Q: What surface does this minibinder cover on its target, the addiction module toxin RelE from the FCB group?

Target: MLKLKTKWFNKWTKKNSVEDETLLAAIDNINNNLGVADLGGGLYKVRTAKTGQGKRGSYRTIVVFKKYEIAVFIYGFSKNEKDNLSNDETKYFKKLAKDLLAIDNEEYQRMIKLEEFINIKV

Starting binder: DEEEEEEEERRRKVKHRIRTAMVLMPIAVPILRARARKQGLSDEELRKKLRSLYEFFKEIIERILEEADDADDDDDDDDDDDDDDQ

This is the structural model for those sequences.
């Protein structure tokens, strides 16, 4: 299973001290339907805990997910921001989700080598 | 008091919408490049598609800023126009 971050999201995790282990736990939460909102088309909004913080200090992340195949973290924001994605923003993210789920594994390996996407370390 | 907090939250929402729109481009560009590689597009064809994608996101951001300015522009315009015209 591919577990990836976009370049933007990788920078965001470093600024917000979100470790790869936390992202792996968020993937498990999607698999178990815990703290997730299904936005359709493989797009999920997932509550993502700050490292070492149980429920406190949580973030929300936007993840493109297909069980057994791929998870791509594409956006993150703090719980203190009251914004949900607008209908237009959700529409654009869902269009990108469809495209990301159509890319084959060989092309993803090329994109990782080019550092366009970054592996979540297991 | 409460008006300042509501205005600060409004500015925060606009900032968040712009940031969200800017997040989309770093995702869309690699996808477009991957499609171009699979389709065998020339460098010029790829560059034209990237330019169009850039203009699309630029227009989205400008619309977000325009919507925010419409909510508050009346106060700013009133002061400047009255002073200059006299």
């Amino acid at each position: 299973m591919l577990k990836l971050k976009t370049k933007w999201f990788n920078k965001w995790t470093k600024k917000n001290s979100v470790e790869d282990e936390t992202l792996l736990a968020a993937i498990d939460n999607i698999n178990n339907n815990l703290g997730v909102a299904d936005l359709g088309g493989g797009l999920y909004k997932v509550r993502t805990a700050k490292t070492g913080q149980g429920k406190r200090g949580s973030y929300r992340t936007i993840v493109v997910f297909k069980k057994y195949e791929i998870a791509v973290f594409i956006y993150g924001f703090s719980k203190n921001e009251k914004d949900n994605l607008s209908n237009d923003e959700t529409k654009y993210f869902k269009k990108l989700a469809k495209d990301l789920l159509a890319i084959d594994n060989e092309e993803y390996q090329r994109m990782i080598k080019l550092e366009e996407f970054i592996n979540i370390k297991v | 008091d409460e008006e300042e907090e509501e205005e600060e939250e409004r500015r925060r929402k606009v900032k968040h919408r712009i940031r969200t729109a800017m997040v989309l481009m770093p995702i869309a560009v690699p996808i477009l490049r991957a499609r171009a590689r699979k389709q065998g597009l020339s460098d010029e064809e790829l560059r034209k598609k990237l330019r169009s994608l850039y203009e699309f996101f630029k227009e989205i951001i400008e619309r977000i800023l325009e919507e925010a300015d419409d909510a508050d522009d009346d106060d700013d315009d009133d002061d400047d126009d009255d002073d200059d015209d006299q």

A: Its first helix lies across a hydrophobic patch that includes RelE's Trp8, Tyr75, Tyr92, Phe93, Leu96 and Leu100, bordered by acidic residues. The structures, and every verdict on whether binding rises, falls or holds, are computed rather than measured.

Q: Does the replacement V23A make this a better binder?

A: Yes, it is predicted to. In the first helix, alanine keeps valine's contacts with target Trp8 and Tyr75 but gives up Phe93, while binder Ile27 loses target Leu96. A smaller side chain may let the helix settle more comfortably against the aromatic rings. This variant becomes the running best.

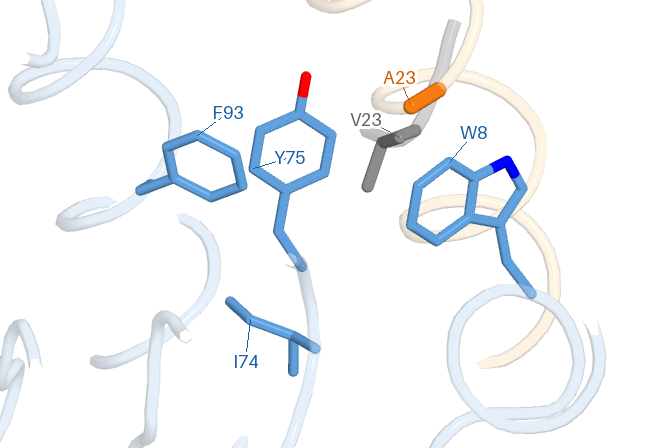
V23A near target Trp8, Tyr75 and Phe93, with the old side chain gray, the new one orange and target residues blue. Throughout, dashed lines are the polar contacts of just the one model drawn; the discussion ignores those that don't recur across predictions.

Q: Does a variant adding T20V and L24Q retain, exceed or fall short of the running best's binding?

A: It exceeds it in the predictions, and both replacements are kept. Val20 gives up threonine's hydrogen bond to target Tyr75 but still touches Tyr75, Glu89 and Phe93, and adds Leu85. Gln24 lies against target Tyr92 and Phe93 as leucine does, reaches Leu96 and hydrogen-bonds to the Glu89 backbone. Either the added nonpolar contact or the new polar anchor could be responsible.

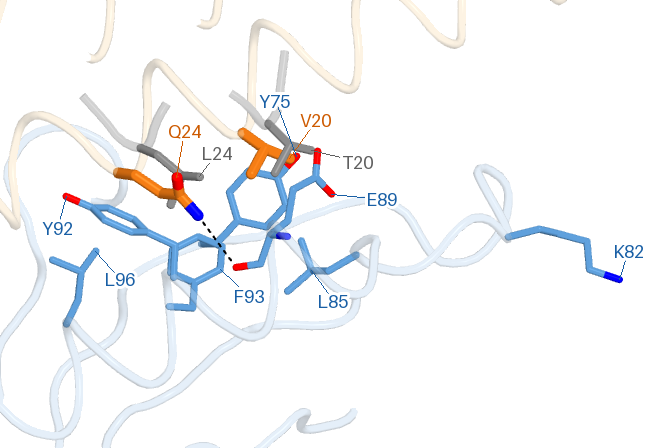
T20V and L24Q near target Tyr75, Leu85, Glu89, Tyr92 and Phe93.

Q: Do Q24Y and F57M reduce affinity?

A: Yes, predicted affinity drops sharply, so neither is kept. Tyr24 retains glutamine's hydrophobic neighbours but loses the bond to target Glu89. In the second helix, Met57 loses phenylalanine's contact with target Tyr92. Either loss could matter.

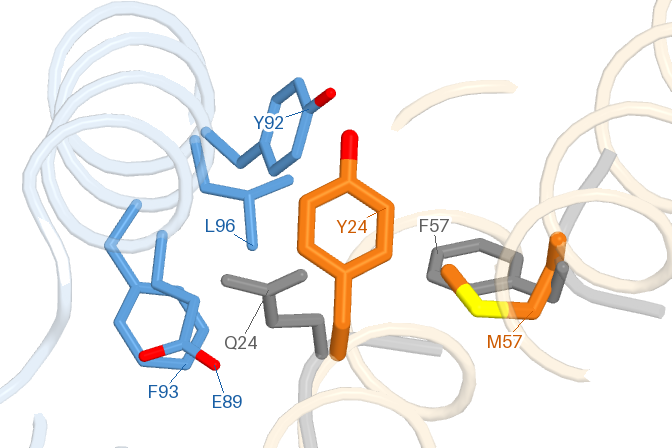
Q24Y and F57M near target Glu89, Tyr92, Phe93 and Leu96.

Q: Would A28L give a stronger or a weaker candidate?

A: Much weaker, as modelled. Ala28 only grazes target Tyr92 and Leu96. Leucine presses against Leu96, but binder Gln24 loses target Phe93 and its Glu89 bond, and binder Val20 loses target Leu85. The bulk probably nudges the helix out of place, and alanine stays.

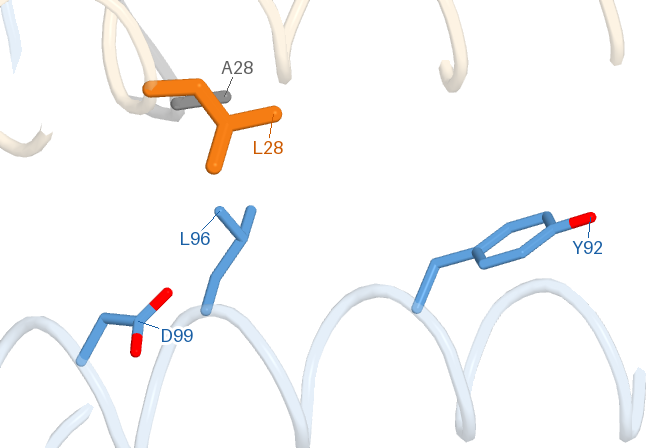
A28L near target Tyr92, Leu96 and Asp99.

Q: Are R19S and P30L likely to reinforce the interaction?

A: Yes, reinforcement is predicted, and both carry forward. Ser19 trades arginine's salt bridge to target Glu81 and contact with Trp8 for a hydrogen bond to Tyr75, to which binder His16 now also bonds. Leu30 touches target Glu116 and Phe117 just as proline does, but may favor a more regular helix. Their contributions cannot be separated.

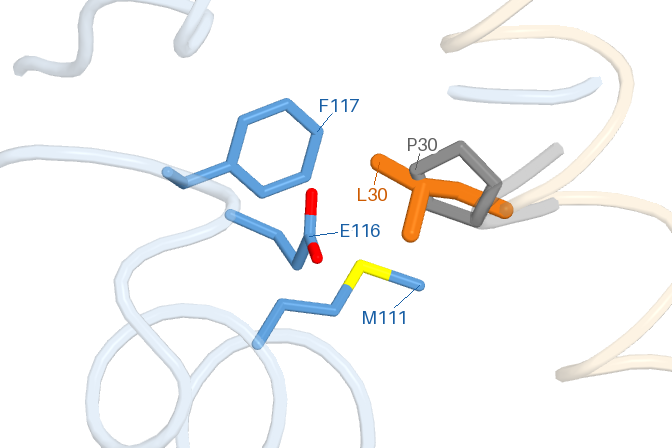
P30L near target Met111, Glu116 and Phe117.

Q: Is the variant with H16N and F56Q stronger than the running best?

A: No, it is computed to be equivalent. His16 hydrogen-bonds to target Tyr75 and the Asn84 backbone and touches Phe77 and Asp83. Asparagine instead bonds to the Glu81 backbone and touches Lys82, perhaps compensating. Gln56 gives up phenylalanine's contact with target Tyr92. A tie like this leaves the running best unchanged.

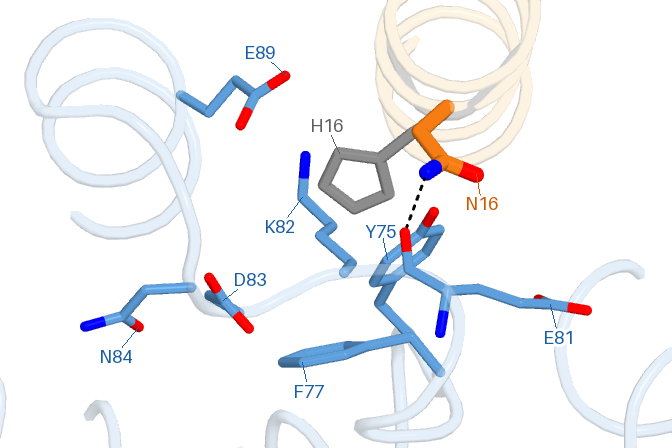
H16N near target Tyr75, Glu81, Lys82 and Asn84.

Q: Does D76E improve the binder?

A: No, predicted binding is about the same. Both side chains are acidic, and neither has a lasting contact with RelE from this loop position.

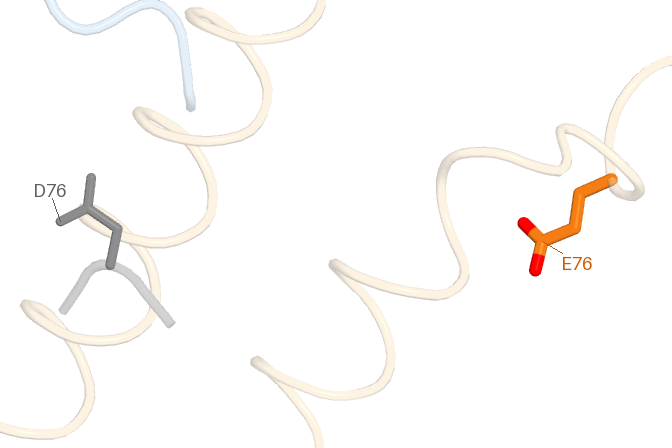
D76E, with the old binder laid onto the new pose and no target residue close enough to draw.

Q: How does H16N with D73V measure up to the running best?

A: It is expected to retain its binding. Asn16 again exchanges histidine's contacts for target Glu81 and Lys82. Position 73, in the binder's third helix, stays off the interface whether charged or nonpolar.

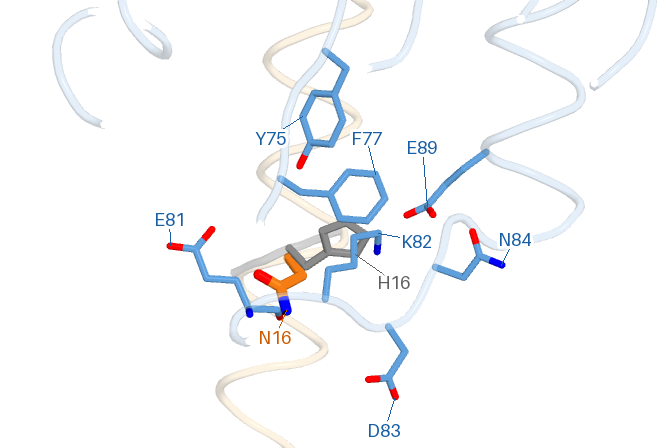
H16N beside target Phe77, Glu81, Lys82 and Asp83.

Q: Do P26E and D76E lower affinity?

A: No, computed affinity seems steady. Pro26 has no stable partner on RelE, whereas glutamate touches target Lys7 and Trp8 and hydrogen-bonds to the Trp8 backbone. Binder Arg37 gains a salt bridge to target Glu116, and binder Glu76 stays clear. The contacts do not explain why no gain follows.

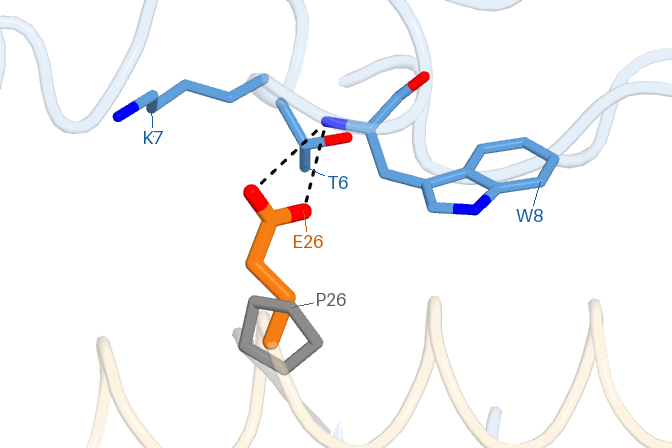
P26E near target Thr6, Lys7 and Trp8.

Q: Would P26E with Q86V be a stronger or a weaker candidate?

A: Neither, by prediction. Glu26 makes the same new contacts, while binder Ser19 loses its bond to target Tyr75. The binder's last residue remains unengaged as valine.

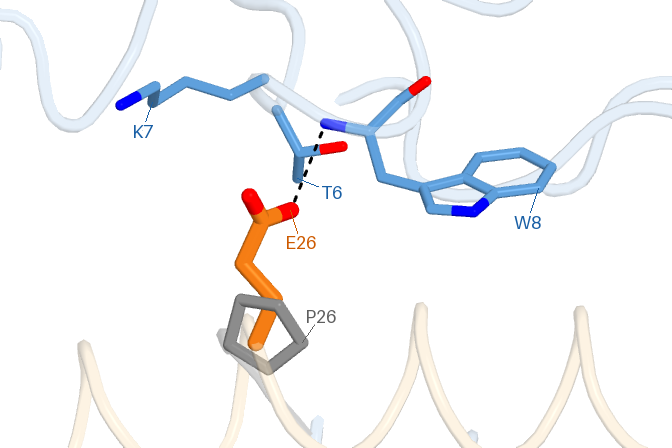
P26E beside target Lys7 and Trp8.

Q: Is M22L likely to strengthen the interaction?

A: No, the modelled interaction is left as is. Both side chains merely brush target Trp8, so this hydrophobic swap probably has little to act on.

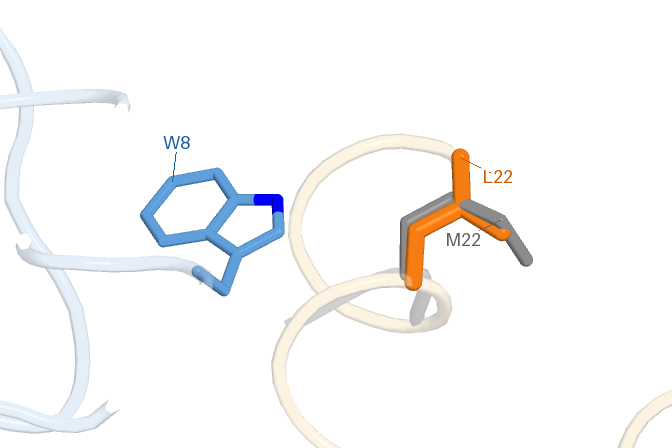
M22L near target Trp8.

Q: Does P26E alone give a stronger binder than the running best?

A: No, its predicted strength is equivalent. The bond to the target's Trp8 backbone appears again. Perhaps the cost of stripping water from glutamate offsets it.

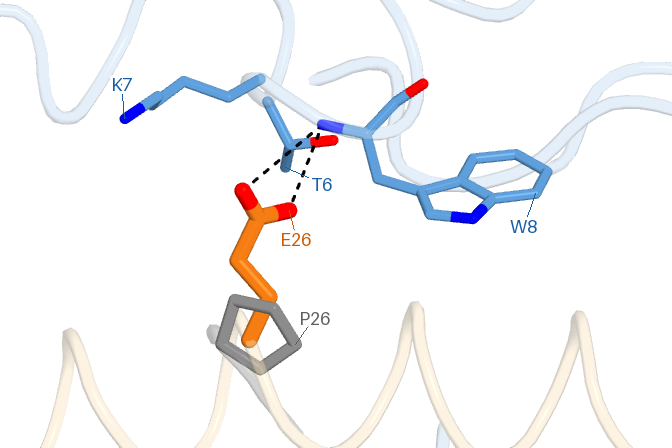
P26E with target Thr6, Lys7 and Trp8.

Q: Does S19E make a better binder?

A: No, it is predicted to be no different. Glutamate loses serine's bond to target Tyr75 and only skims that ring and Trp8, suggesting that the bond is dispensable.

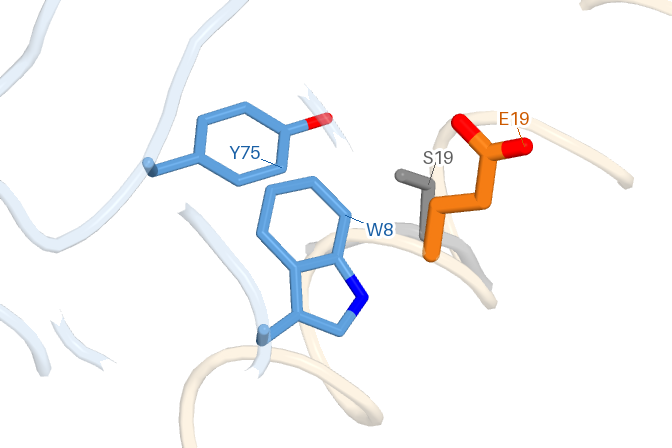
S19E near target Trp8 and Tyr75.

Q: Do S19E and P26E together match, exceed or trail the running best?

A: They match it in computed binding. Glu19 leaves target Tyr75 to rest against Trp8, whose backbone Glu26 engages. Shifting contacts toward that tryptophan brings no apparent advantage.

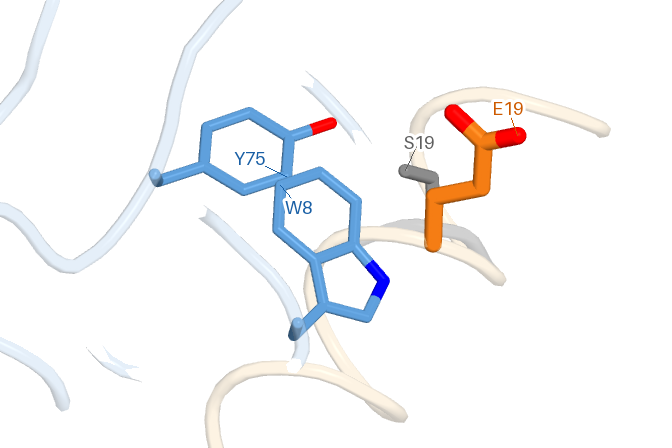
S19E beside target Trp8 and Tyr75.

Q: Does H16N by itself reduce affinity?

A: No, predicted affinity holds. Asparagine again bonds to the target's Glu81 backbone in place of Tyr75 and Asn84, so this region seems to accept either polar arrangement.

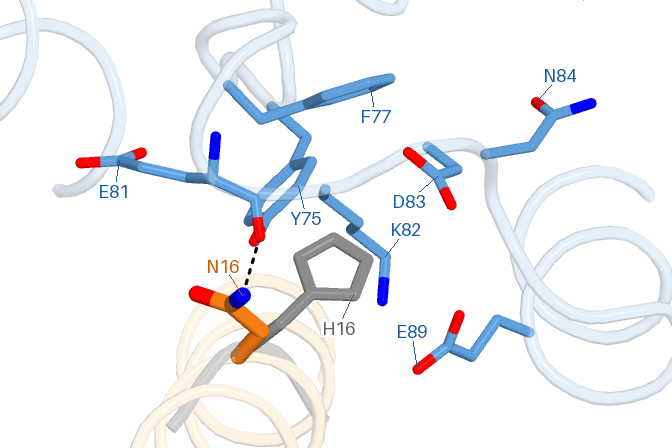
H16N with target Tyr75, Glu81 and Asn84.

Q: Would E9Q with Q24S be stronger or weaker?

A: Weaker, the predictions suggest, and neither is kept. Binder position 9 only grazes target Lys82 either way. Ser24 keeps target Tyr92 but loses Phe93, Leu96 and the Glu89 bond. Serine's short reach is the likelier cause, though it is not tested alone.

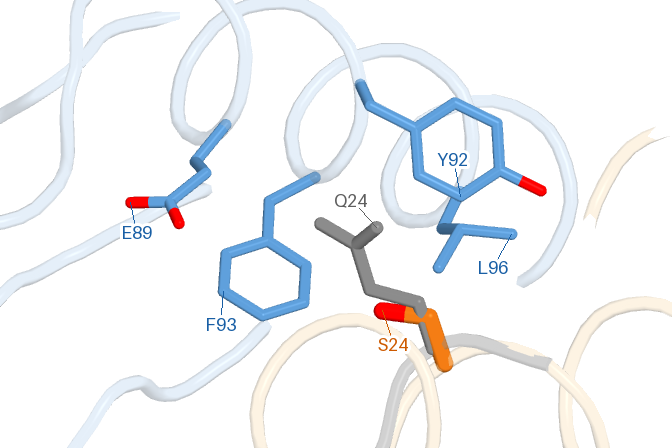
Q24S near target Glu89, Tyr92, Phe93 and Leu96.

Q: Is the interaction likely to be reinforced by P26E with D81V?

A: No, it is expected to stay level. Glu26 gains target Lys7 and Trp8 while binder Ser19 loses its bond to target Tyr75. Binder loop position 81 has no regular partner before or after.

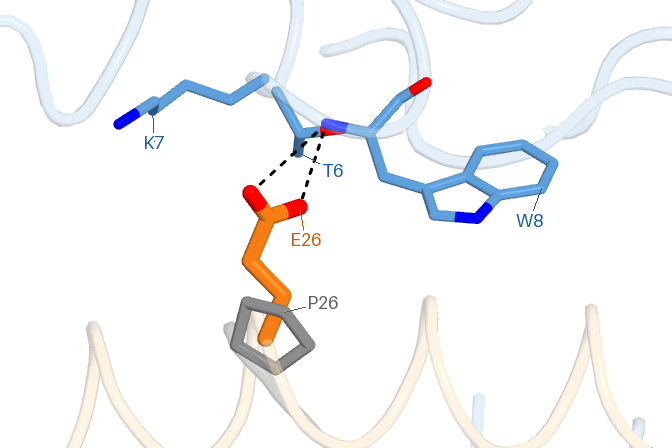
P26E alongside target Thr6, Lys7 and Trp8.

Q: Is the variant with S19E and L32V a stronger binder?

A: No, it is modelled as equivalent. Glu19 again gives up the bond to target Tyr75. Binder position 32 engages RelE as neither leucine nor valine, which may be why shortening it is tolerated.

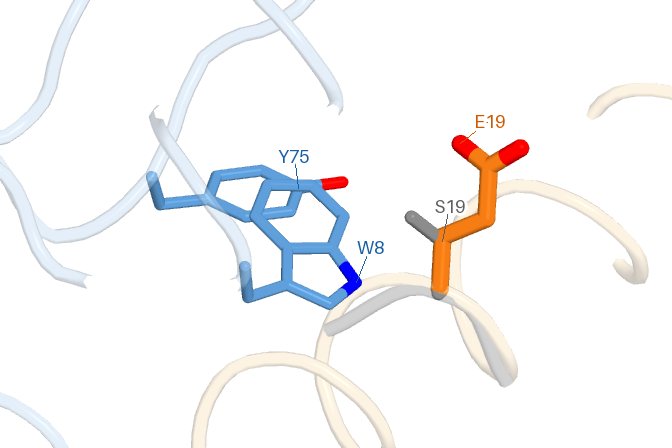
S19E with target Trp8 and Tyr75.

Q: Do R35K and E55R make the binder better?

A: No, predicted binding is much the same. Lys35 preserves arginine's salt bridge to target Asp99, with less close packing there, and no longer sits near the positive target Lys95. The charge reversal at position 55, in the second helix, creates no lasting contact.

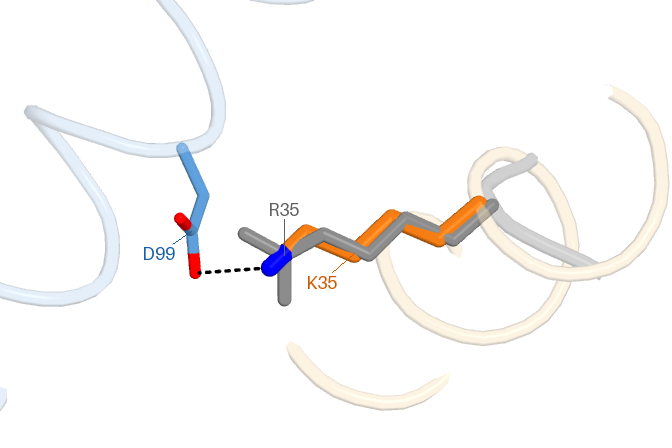
R35K near target Asp99.

Q: Which design is best overall?

A: The one carrying R19S, T20V, V23A, L24Q and P30L. It is predicted to bind far better than the start, with a confidently modelled interface.

Final binder: DEEEEEEEERRRKVKHRISVAMAQMPIAVLILRARARKQGLSDEELRKKLRSLYEFFKEIIERILEEADDADDDDDDDDDDDDDDQ

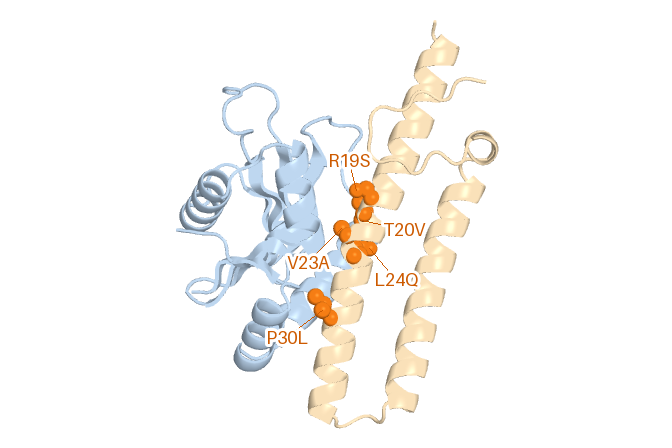
The final complex, with the target pale blue, the binder pale orange and side chains that differ from the start as orange spheres.

Q: What does this target want from a binder?

A: The predictions favor a helix fitted closely to the hydrophobic patch, with small alanines at binder positions 23 and 28 and nonpolar side chains at 20, 27, 30 and 31. At 24 they favor glutamine, which spans target Tyr92, Phe93 and Leu96 while bonding to the Glu89 backbone. Every variant predicted to be weaker loses that bond, although each loses other contacts too.

At the edges, binder positions 16 and 19 accept more than one polar side chain, and positive residues at 35, 37 and 38 pair with target Asp99, Glu107 and Asp104. Binder Phe56 and Phe57 meet target Tyr92, though Phe56 appears replaceable. The predictions argue against bulk at 28 and, less directly, against tyrosine or serine at 24 and losing the ring at 57. Extra contacts from position 26 and replacements in the acidic tail bring no computed benefit.